# Nanobody mutations against a Bacteroidota PqqD family protein

Target, a PqqD family protein from Bacteroidota: MTGLKSVISHSPSVVTRKTGSEYVLVPIANNIADMNSVFTLNETGAFIWEQIDGKRNVEEIITELTKEYDIDITTAAADVMAFIEKMSKYLIIRE

Starting binder, a nanobody (VHH): QVQLQESGGGLVQAGGSLRLSCTTSGFTDDSYIISWFRQAPGEEREFVGAILVLSGYTDYADSVKGRFTISRDNAKNTFYLQMNSLKTEDTAVYYCARIGFENYRPEVDVWGQGTQVTVSS

Folding the sequences together gives this model.
């Protein structure tokens, strides 16, 4: 169960391509890029993705979002948790 | 069973200070947020401030920034809201609440009963 003290890193099942101002994710299946499933992150999602570094826990990521966007802690928590749920197959979560 | 109980409300002159307490019971770890809300008569409940319990990081509504401080006691069973430089518009019932993260959804899972704060001019 993912909680505030869980540490999160990027899965090798996706690679990132920054194209101009877009943050593009390309899923990898069987060591082959799935170009039919490419998707982009909005600005907030891209920021959260960049805070996920295999060293920060969820609480630290929430703190960074609160600082960057001048939003309250509960709003930041909702955004981070929604992102983790949506992106869970592209993340490695450690208790 | 998880419970929160507020205390410390009362009548205070404008410019004065008051410290509210939120006593916790039944908590098993620090993976949650404690948040303070307030509600004046005829108004919607409004956010005052919150603490990420694990790290101690705090954040506040603009209307109370610099005047209100959230802290936790050394025994880790009580959260405080220190209210300084009180104004008449701070008059409200103050609630503490726990925000849990069941199913990736931060929602208030426990409310306190509330404590009245009245600031007289």
């Amino acid at each position: 169960m993912t909680g505030l003290k869980s540490v999160i890193s990027h899965s090798p099942s996706v690679v990132t391509r920054k194209t101009g101002s877009e943050y593009v994710l390309v899923p990898i299946a069987n060591n082959i890029a799935d170009m039919n499933s490419v998707f982009t992150l909005n600005e907030t999602g891209a920021f959260i993705w960049e805070q996920i570094d295999g060293k920060r826990n969820v609480e630290e990521i929430i703190t960074e979002l609160t600082k960057e966007y001048d939003i309250d802690i509960t709003t930041a928590a909702a955004d981070v948790m929604a992102f983790i749920e949506k992106m869970s197959k592209y993340l490695i979560i450690r208790e | 069973q998880v419970q929160l109980q507020e205390s410390g409300g009362g009548l205070v002159q404008a410019g004065g200070s008051l410290r509210l307490s939120c006593t916790t019971s039944g908590f098993t770890d620090d993976s949650y947020i404690i948040s303070w809300f307030r509600q004046a008569p005829g108004e919607e409940r409004e956010f005052v401030g919150a603490i990420l319990v694990l790290s101690g990081y705090t954040d506040y509504a603009d209307s109370v920034k610099g005047r209100f401080t959230i802290s936790r006691d050394n025994a880790k069973n009580t959260f405080y809201l220190q209210m300084n430089s009180l104004k008449t518009e701070d008059t409200a019932v103050y609630y503490c609440a726990r925000i849990g993260f069941e199913n990736y959804r931060p929602e208030v899972d426990v409310w306190g009963q509330g404590t009245q704060v009245t600031v007289s001019s």

The site spans the target's N-terminal loop (Met1 to Lys5), two helical stretches (Glu59 to Lys67 and Ile73 to Glu85) and the loop between them. The binder's CDR2 lies across target Glu59 and Ile73, while CDR3 follows the second helix. Numbering is sequential along each chain and follows no antibody scheme.

All structures and outcomes here are computed predictions, and no binding has been measured. Each variant is built on and compared with the reference, the best design up to that point.

## p.Ala50Val

p.Ala50Val counts as a predicted loser for binding the target. In CDR2, Ala50 rests against target Ile73, but with valine the binder cannot be placed reliably. There may be too little room here for a branched side chain.

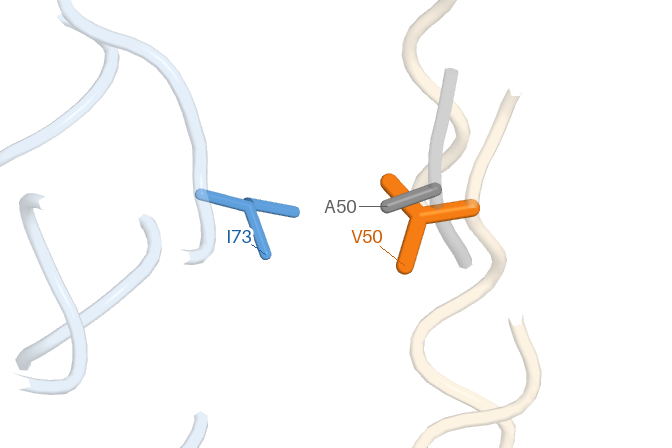
p.Ala50Val beside target Ile73, with the old side chain in gray, the new one in orange and the target in blue. Only one of the repeated predictions is pictured each time, with dashes for its possible hydrogen bonds; the description keeps to bonds found in a majority of the models.

## p.Leu52Asp

In silico, the p.Leu52Asp variant's affinity falls far below the reference's. Leu52 of CDR2 lies against target Glu59 and Ile73, and aspartate leaves no dependable model of the complex. It probably both gives up nonpolar contact and brings a negative charge close to the glutamate.

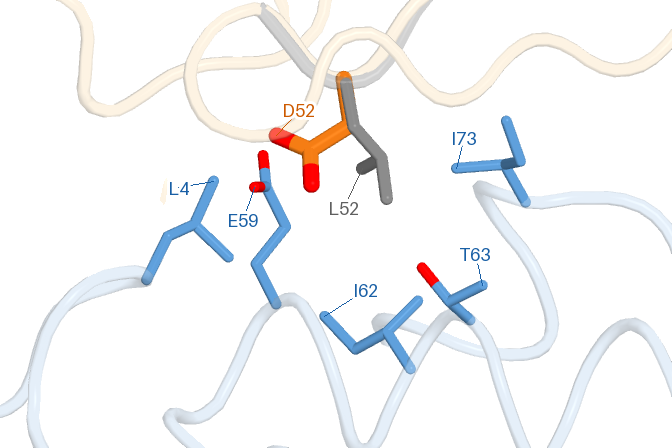
p.Leu52Asp overlaid on the reference pose, near target Glu59, Ile62 and Ile73.

## p.Tyr104Val

p.Tyr104Val is flagged as probably looser than the reference in the prediction. Tyr104 in CDR3 covers target Met81, Ile84 and Glu85. The variant's placement is uncertain, but valine is plausibly too short to cover that stretch of helix.

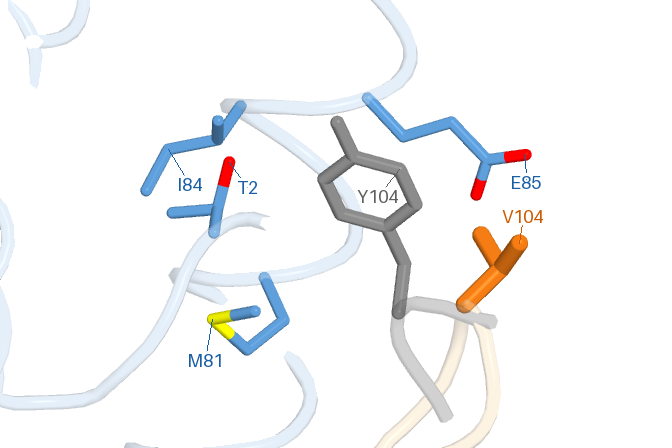
p.Tyr104Val with target Thr2, Met81, Ile84 and Glu85.

## p.Ile99Tyr

For p.Ile99Tyr, the predicted consequence for complex formation is no real difference. Either side chain at this CDR3 position touches target Thr74. Binder Tyr104 picks up target Thr2 and binder Pro106 picks up target Met81, without evident benefit, so isoleucine stays.

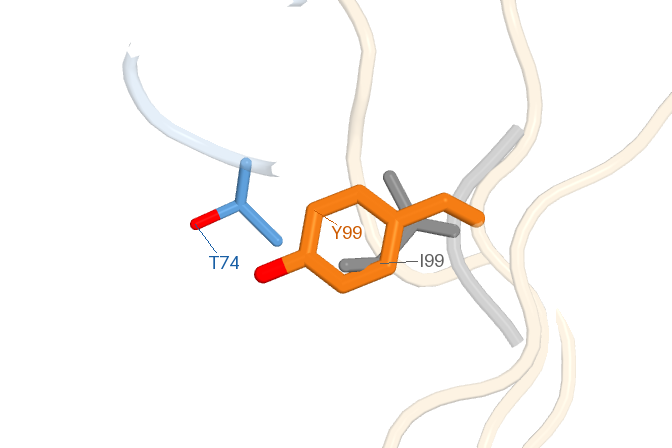
p.Ile99Tyr next to target Thr74.

## p.Ser31Trp

The binder is altered by p.Ser31Trp, and its modelled grip stays about as it was. Ser31 in CDR1 only grazes target Leu4 and Lys5, whereas tryptophan spreads over target Met1 through Leu4 and Met81. Other contacts form too, but binder Ile99 leaves target Thr74. The broader footprint brings no net advantage and is not kept.

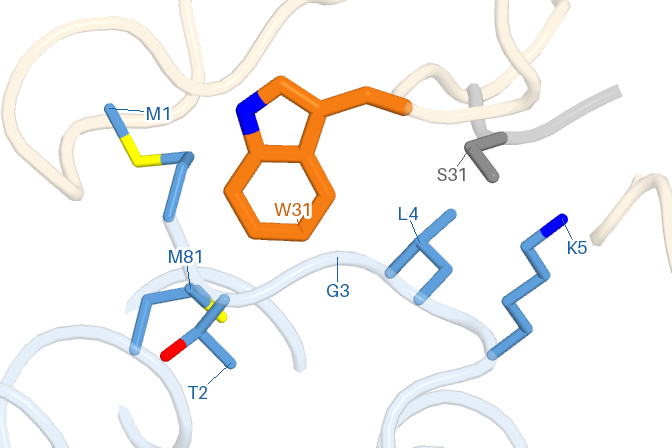
p.Ser31Trp with target Met1 through Lys5 and Met81.

## p.Ile33Val

Modelling suggests that, with p.Ile33Val, the binder loses affinity for the target. Ile33 in CDR1 leans on target Ile73, and the valine variant finds no convincing binding mode. Valine is just one carbon smaller, which suggests that this contact depends on a close fit.

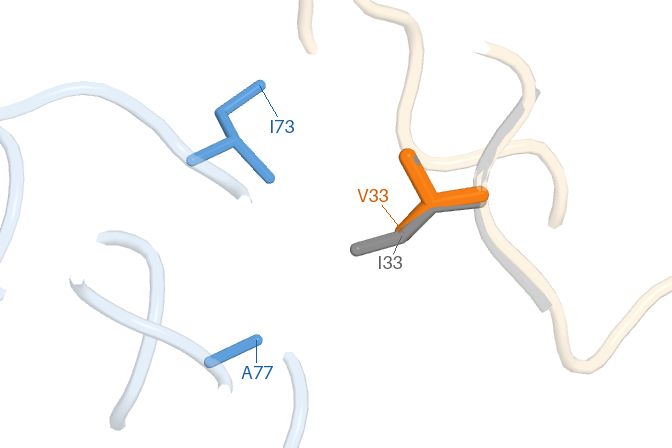
p.Ile33Val near target Ile73 and Ala77.

## p.Leu52Arg

p.Leu52Arg is a predicted loser for binding, by a wide margin. Leucine's packing against target Glu59 and Ile73 gives way to an unreliable complex. Arginine could in principle pair with the glutamate, but with both charges faring badly, the position appears to need a compact nonpolar side chain.

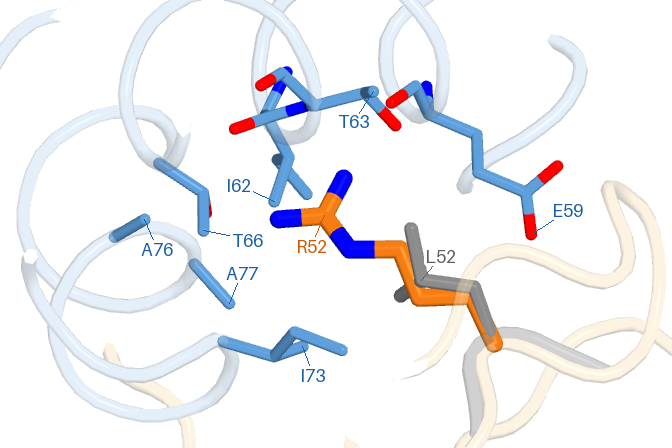
p.Leu52Arg overlaid on the reference pose, among target Glu59, Ile62, Thr66 and Ile73.

## p.Val53Gly and p.Tyr104Phe

With p.Val53Gly and p.Tyr104Phe, computed affinity is on par with the reference. In CDR2, Val53 hardly reaches target Glu59, while Gly53 hydrogen-bonds to it through the backbone. Binder Phe104 keeps tyrosine's contacts with target Met81, Ile84 and Glu85 and adds Thr2. The ring may matter more than the hydroxyl, although the mutations could offset each other. Neither is carried forward.

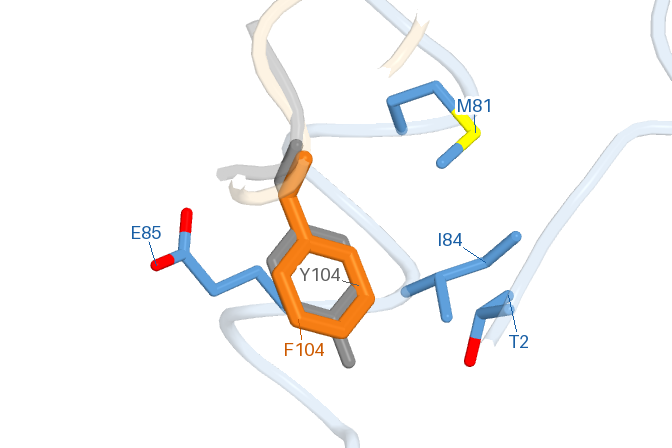
p.Tyr104Phe with target Thr2, Met81, Ile84 and Glu85.

## p.Ser31Trp and p.Tyr104Lys

The pair p.Ser31Trp and p.Tyr104Lys is flagged as likely looser than the reference in the model. Binder Ser31 skims target Leu4 and Lys5 and binder Tyr104 covers the patch around target Met81, but the new residues cannot be located with confidence. Since p.Ser31Trp alone is neutral, suspicion falls on the lysine, which lacks a flat packing surface, or on the combination.

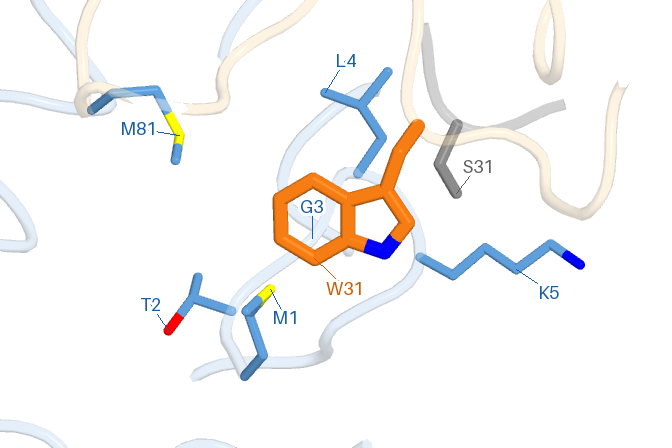
p.Ser31Trp in the double variant, with target Met1 through Lys5 and Met81.

## p.Tyr104Trp

For p.Tyr104Trp, the expected effect on complex formation is a loss. No trustworthy arrangement replaces tyrosine's contacts with target Met81, Ile84 and Glu85. Being aromatic is apparently not enough, and the larger indole may fit this surface poorly.

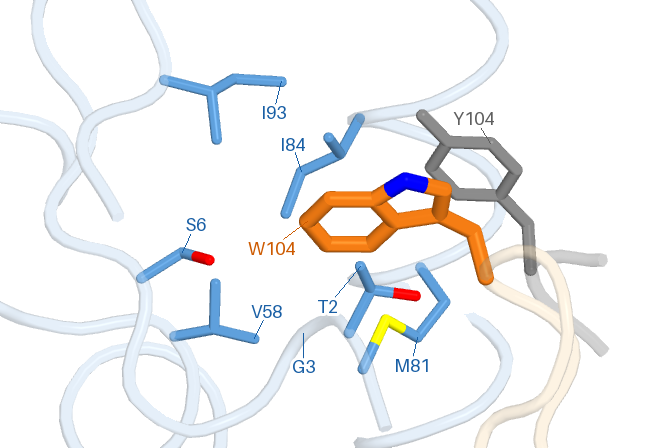
p.Tyr104Trp with target residues including Thr2, Met81 and Ile84.

## p.Asp59Asn

The binder is altered by p.Asp59Asn, and its predicted grip tightens. Asp59 in CDR2 simply touches target Ile73. Asparagine hydrogen-bonds to the backbone of target Ile71 and Ile73 and sits against Asp72 and Ile73. Its amide can donate hydrogen bonds, which a carboxylate cannot, and shedding the charge probably suits this acidic loop.

Elsewhere, framework Lys65 forms a salt bridge with target Asp70, and binder Tyr104 and Pro106 reach target Thr2 and Met81, respectively. This variant becomes the reference.

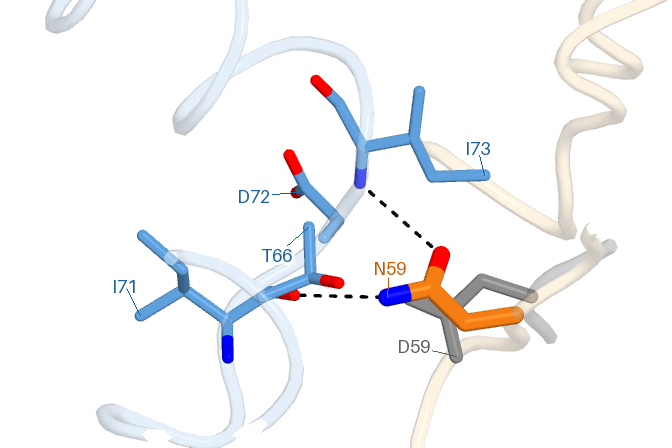
p.Asp59Asn with target Thr66, Ile71, Asp72 and Ile73.

## p.Tyr32Ile and p.Ser55Val

Modelling suggests that, with p.Tyr32Ile and p.Ser55Val, the binder loses a great deal of affinity. Position 32 in CDR1 makes only glancing contact either way. In CDR2, Val55 keeps the backbone hydrogen bond to target Glu59 but trades serine's side-chain bond for packing. Binder Ser31 gains a bond to the backbone of target Lys5, while binder Leu54 loses contact with that lysine. Replacing a hydroxyl beside a carboxylate could be costly, though neither mutation is tested alone.

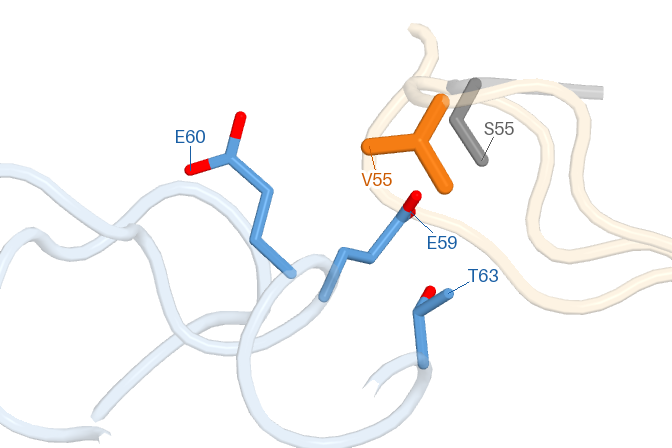
p.Ser55Val with target Glu59, Glu60 and Thr63.

## p.Ser31Phe

p.Ser31Phe ranks as a loser for predicted binding. In the current reference, binder Ser31 contacts target Lys5, whereas phenylalanine meets target Gly3. Binder Val53 and Leu54 gain contacts with target Glu59 and Leu4, respectively. These shifts do not explain the decline, and bulk alone is a poor explanation, since tryptophan is tolerated in the starting design.

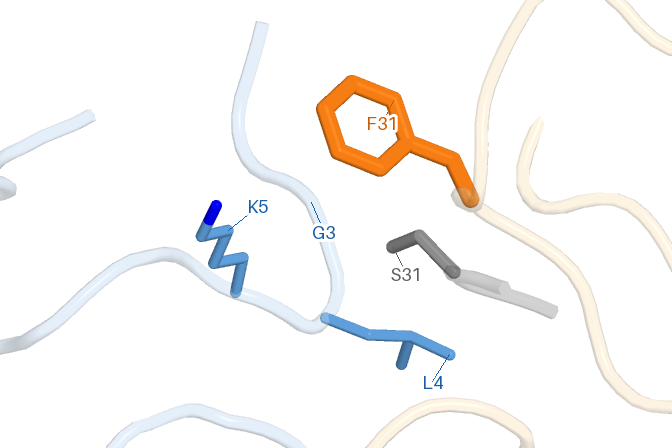
p.Ser31Phe beside target Gly3, Leu4 and Lys5.

## p.Ile33Pro

In silico, the p.Ile33Pro variant's affinity declines relative to the reference. Proline touches target Leu4 instead of Ile73, and binder Tyr104 loses target Thr2. Giving up the Ile73 contact is a likely cost, and proline may also strain the binder's backbone.

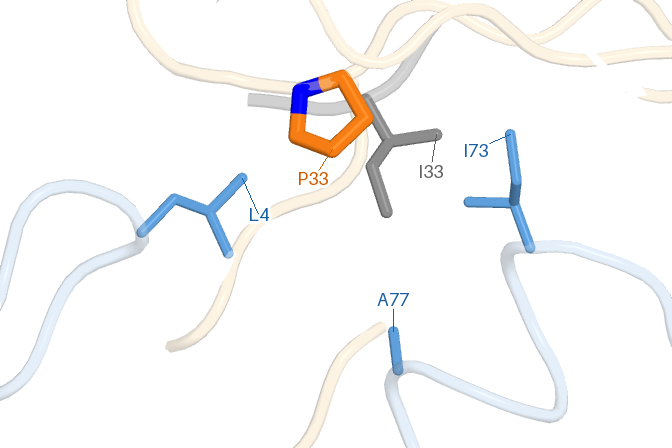
p.Ile33Pro with target Leu4, Ile73 and Ala77.

## p.Ser31Asp and p.Leu54Asn

The pair p.Ser31Asp and p.Leu54Asn is flagged as probably tighter than the reference in the prediction. Where binder Ser31 touches target Lys5, Asp31 lies against target Gly3 and hydrogen-bonds to the backbone of Leu4. In CDR2, Asn54 retains leucine's packing with target Lys5 and Glu59 and its backbone bond to Glu59, and adds a side-chain bond to that glutamate.

Both residues seem to supply partners for polar groups on the target, but their contributions cannot be separated. Both join p.Asp59Asn in the reference.

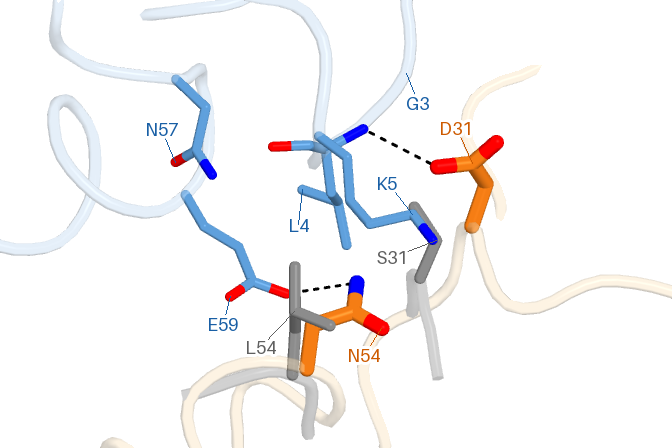
p.Leu54Asn and p.Ser31Asp with target Gly3, Leu4, Lys5, Asn57 and Glu59.

## p.Ile33Met

For p.Ile33Met, the computed consequence for complex formation is a loss. Methionine keeps target Ile73 and extends to Thr74, and binder Asn59 now touches target Thr66. However, binder Asn54 loses its backbone hydrogen bond to target Glu59, and binder Tyr57 its bond to target Thr66. The longer side chain may nudge CDR2 out of position.

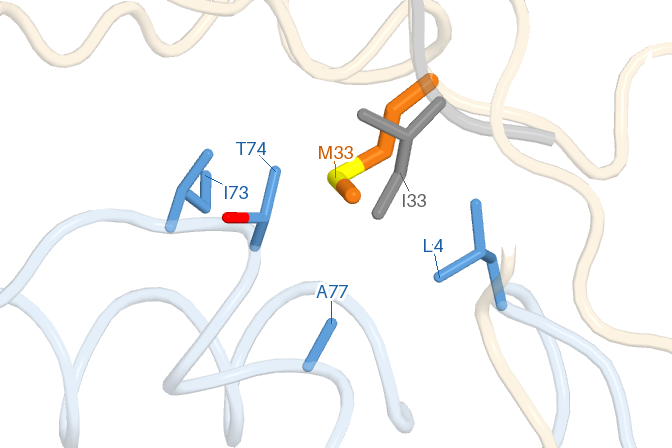
p.Ile33Met among target Leu4, Ile73, Thr74 and Ala77.

## p.Glu107Lys

The binder is altered by p.Glu107Lys, which tightens its modelled grip. Neither residue at this CDR3 position makes lasting contact with the target, so the effect looks indirect. Binder Arg105 gains a salt bridge with target Glu85 and binder Leu52 reaches target Ile62, while binder Pro106 lets go of target Ala77 and Met81. Reversing the charge may free Arg105 or make the binder a better match for an acidic site. The mutation is carried into the reference.

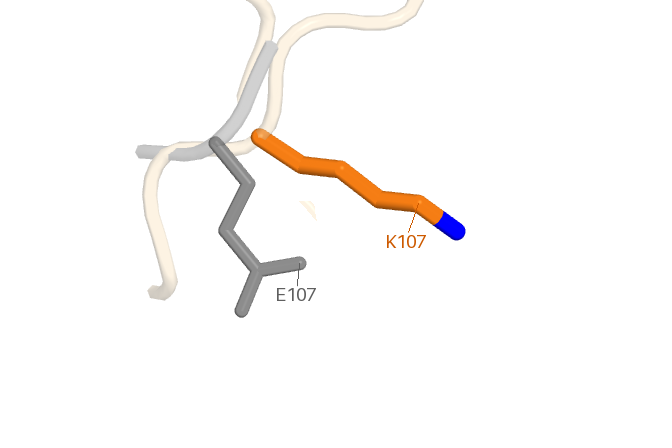
p.Glu107Lys, with no target residue near enough to be drawn.

## p.Asp30Arg and p.Leu52His

Modelling suggests that, with p.Asp30Arg and p.Leu52His, affinity drops steeply. Asp30 in CDR1 forms a salt bridge with target Lys5, and binder Leu52 nestles among target Glu59, Ile62 and Ile73. The variant yields no credible docked structure. Arginine may repel the lysine and histidine may suit the nonpolar contacts poorly, so either or both could be responsible.

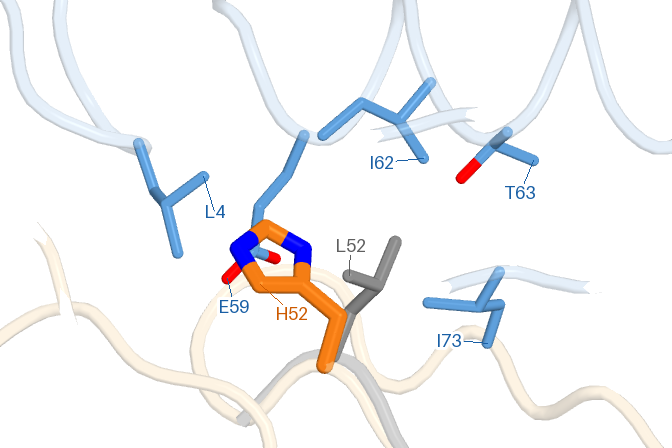
p.Leu52His overlaid on the reference pose, near target Glu59, Ile62 and Ile73.

## p.Thr58Val and p.Tyr104Gly

The combination of p.Thr58Val and p.Tyr104Gly is a heavy loser for predicted binding. Position 58 in CDR2 only brushes target Ile73, before and after. Binder Tyr104 hydrogen-bonds to target Thr2 and covers Met81, Ile84 and Glu85, whereas glycine scarcely meets target Met1 and Met81. Binder Leu52, Asn54 and Phe101 lose contacts too. The missing ring is a plausible cause, but this variant does not isolate it.

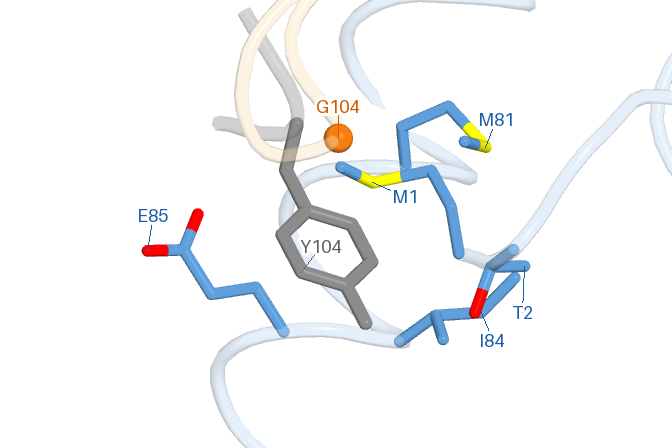
p.Tyr104Gly with target Met1, Thr2, Met81, Ile84 and Glu85.

## Final design

The best design carries p.Ser31Asp, p.Leu54Asn, p.Asp59Asn and p.Glu107Lys. It is predicted to bind far better than the starting nanobody, and its interface is modelled with confidence.

Final sequence: QVQLQESGGGLVQAGGSLRLSCTTSGFTDDDYIISWFRQAPGEEREFVGAILVNSGYTNYADSVKGRFTISRDNAKNTFYLQMNSLKTEDTAVYYCARIGFENYRPKVDVWGQGTQVTVSS

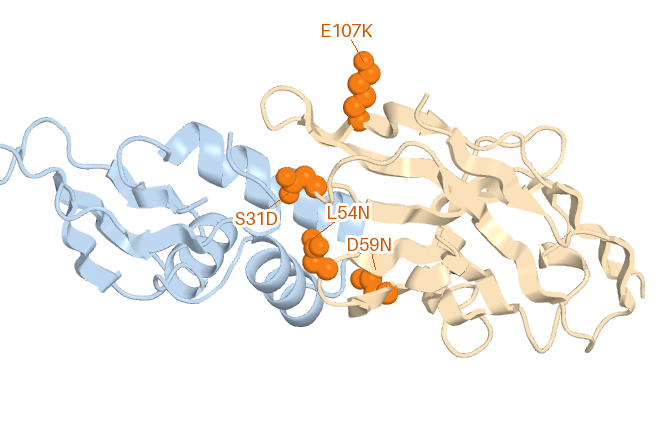
The final complex, with the target in pale blue, the binder in pale orange and the mutated side chains as orange spheres.

## What this target wants from a binder

The predictions favor a closely fitted nonpolar center around target Ile73, supplied by binder Ile33, Ala50 and Leu52. In CDR3, Phe101 spans target Leu4, Ala77 and Met81, and binder position 104 does best with a single aromatic ring over target Met81 and Ile84: tyrosine, or possibly phenylalanine.

Around that center, they favor hydrogen-bonding side chains. The clearest case is a neutral amide at binder position 59, facing the backbone of target Ile71 and Ile73. Binder Asn54 and Ser55 engage target Glu59, and binder Asp31 the backbone of target Leu4, although the evidence for these comes from paired mutations. Binder Asp30, Lys65 and Arg105 complement target Lys5, Asp70 and Glu85, respectively, and lysine is preferred to glutamate at binder position 107 even without direct contact.

On the binder, the predictions argue against charge at position 52, valine at 50, reshaping Ile33, and small, flexible or oversized replacements at 104. Large aromatics at 31 or 99 bring no predicted gain, even when they touch more of the target.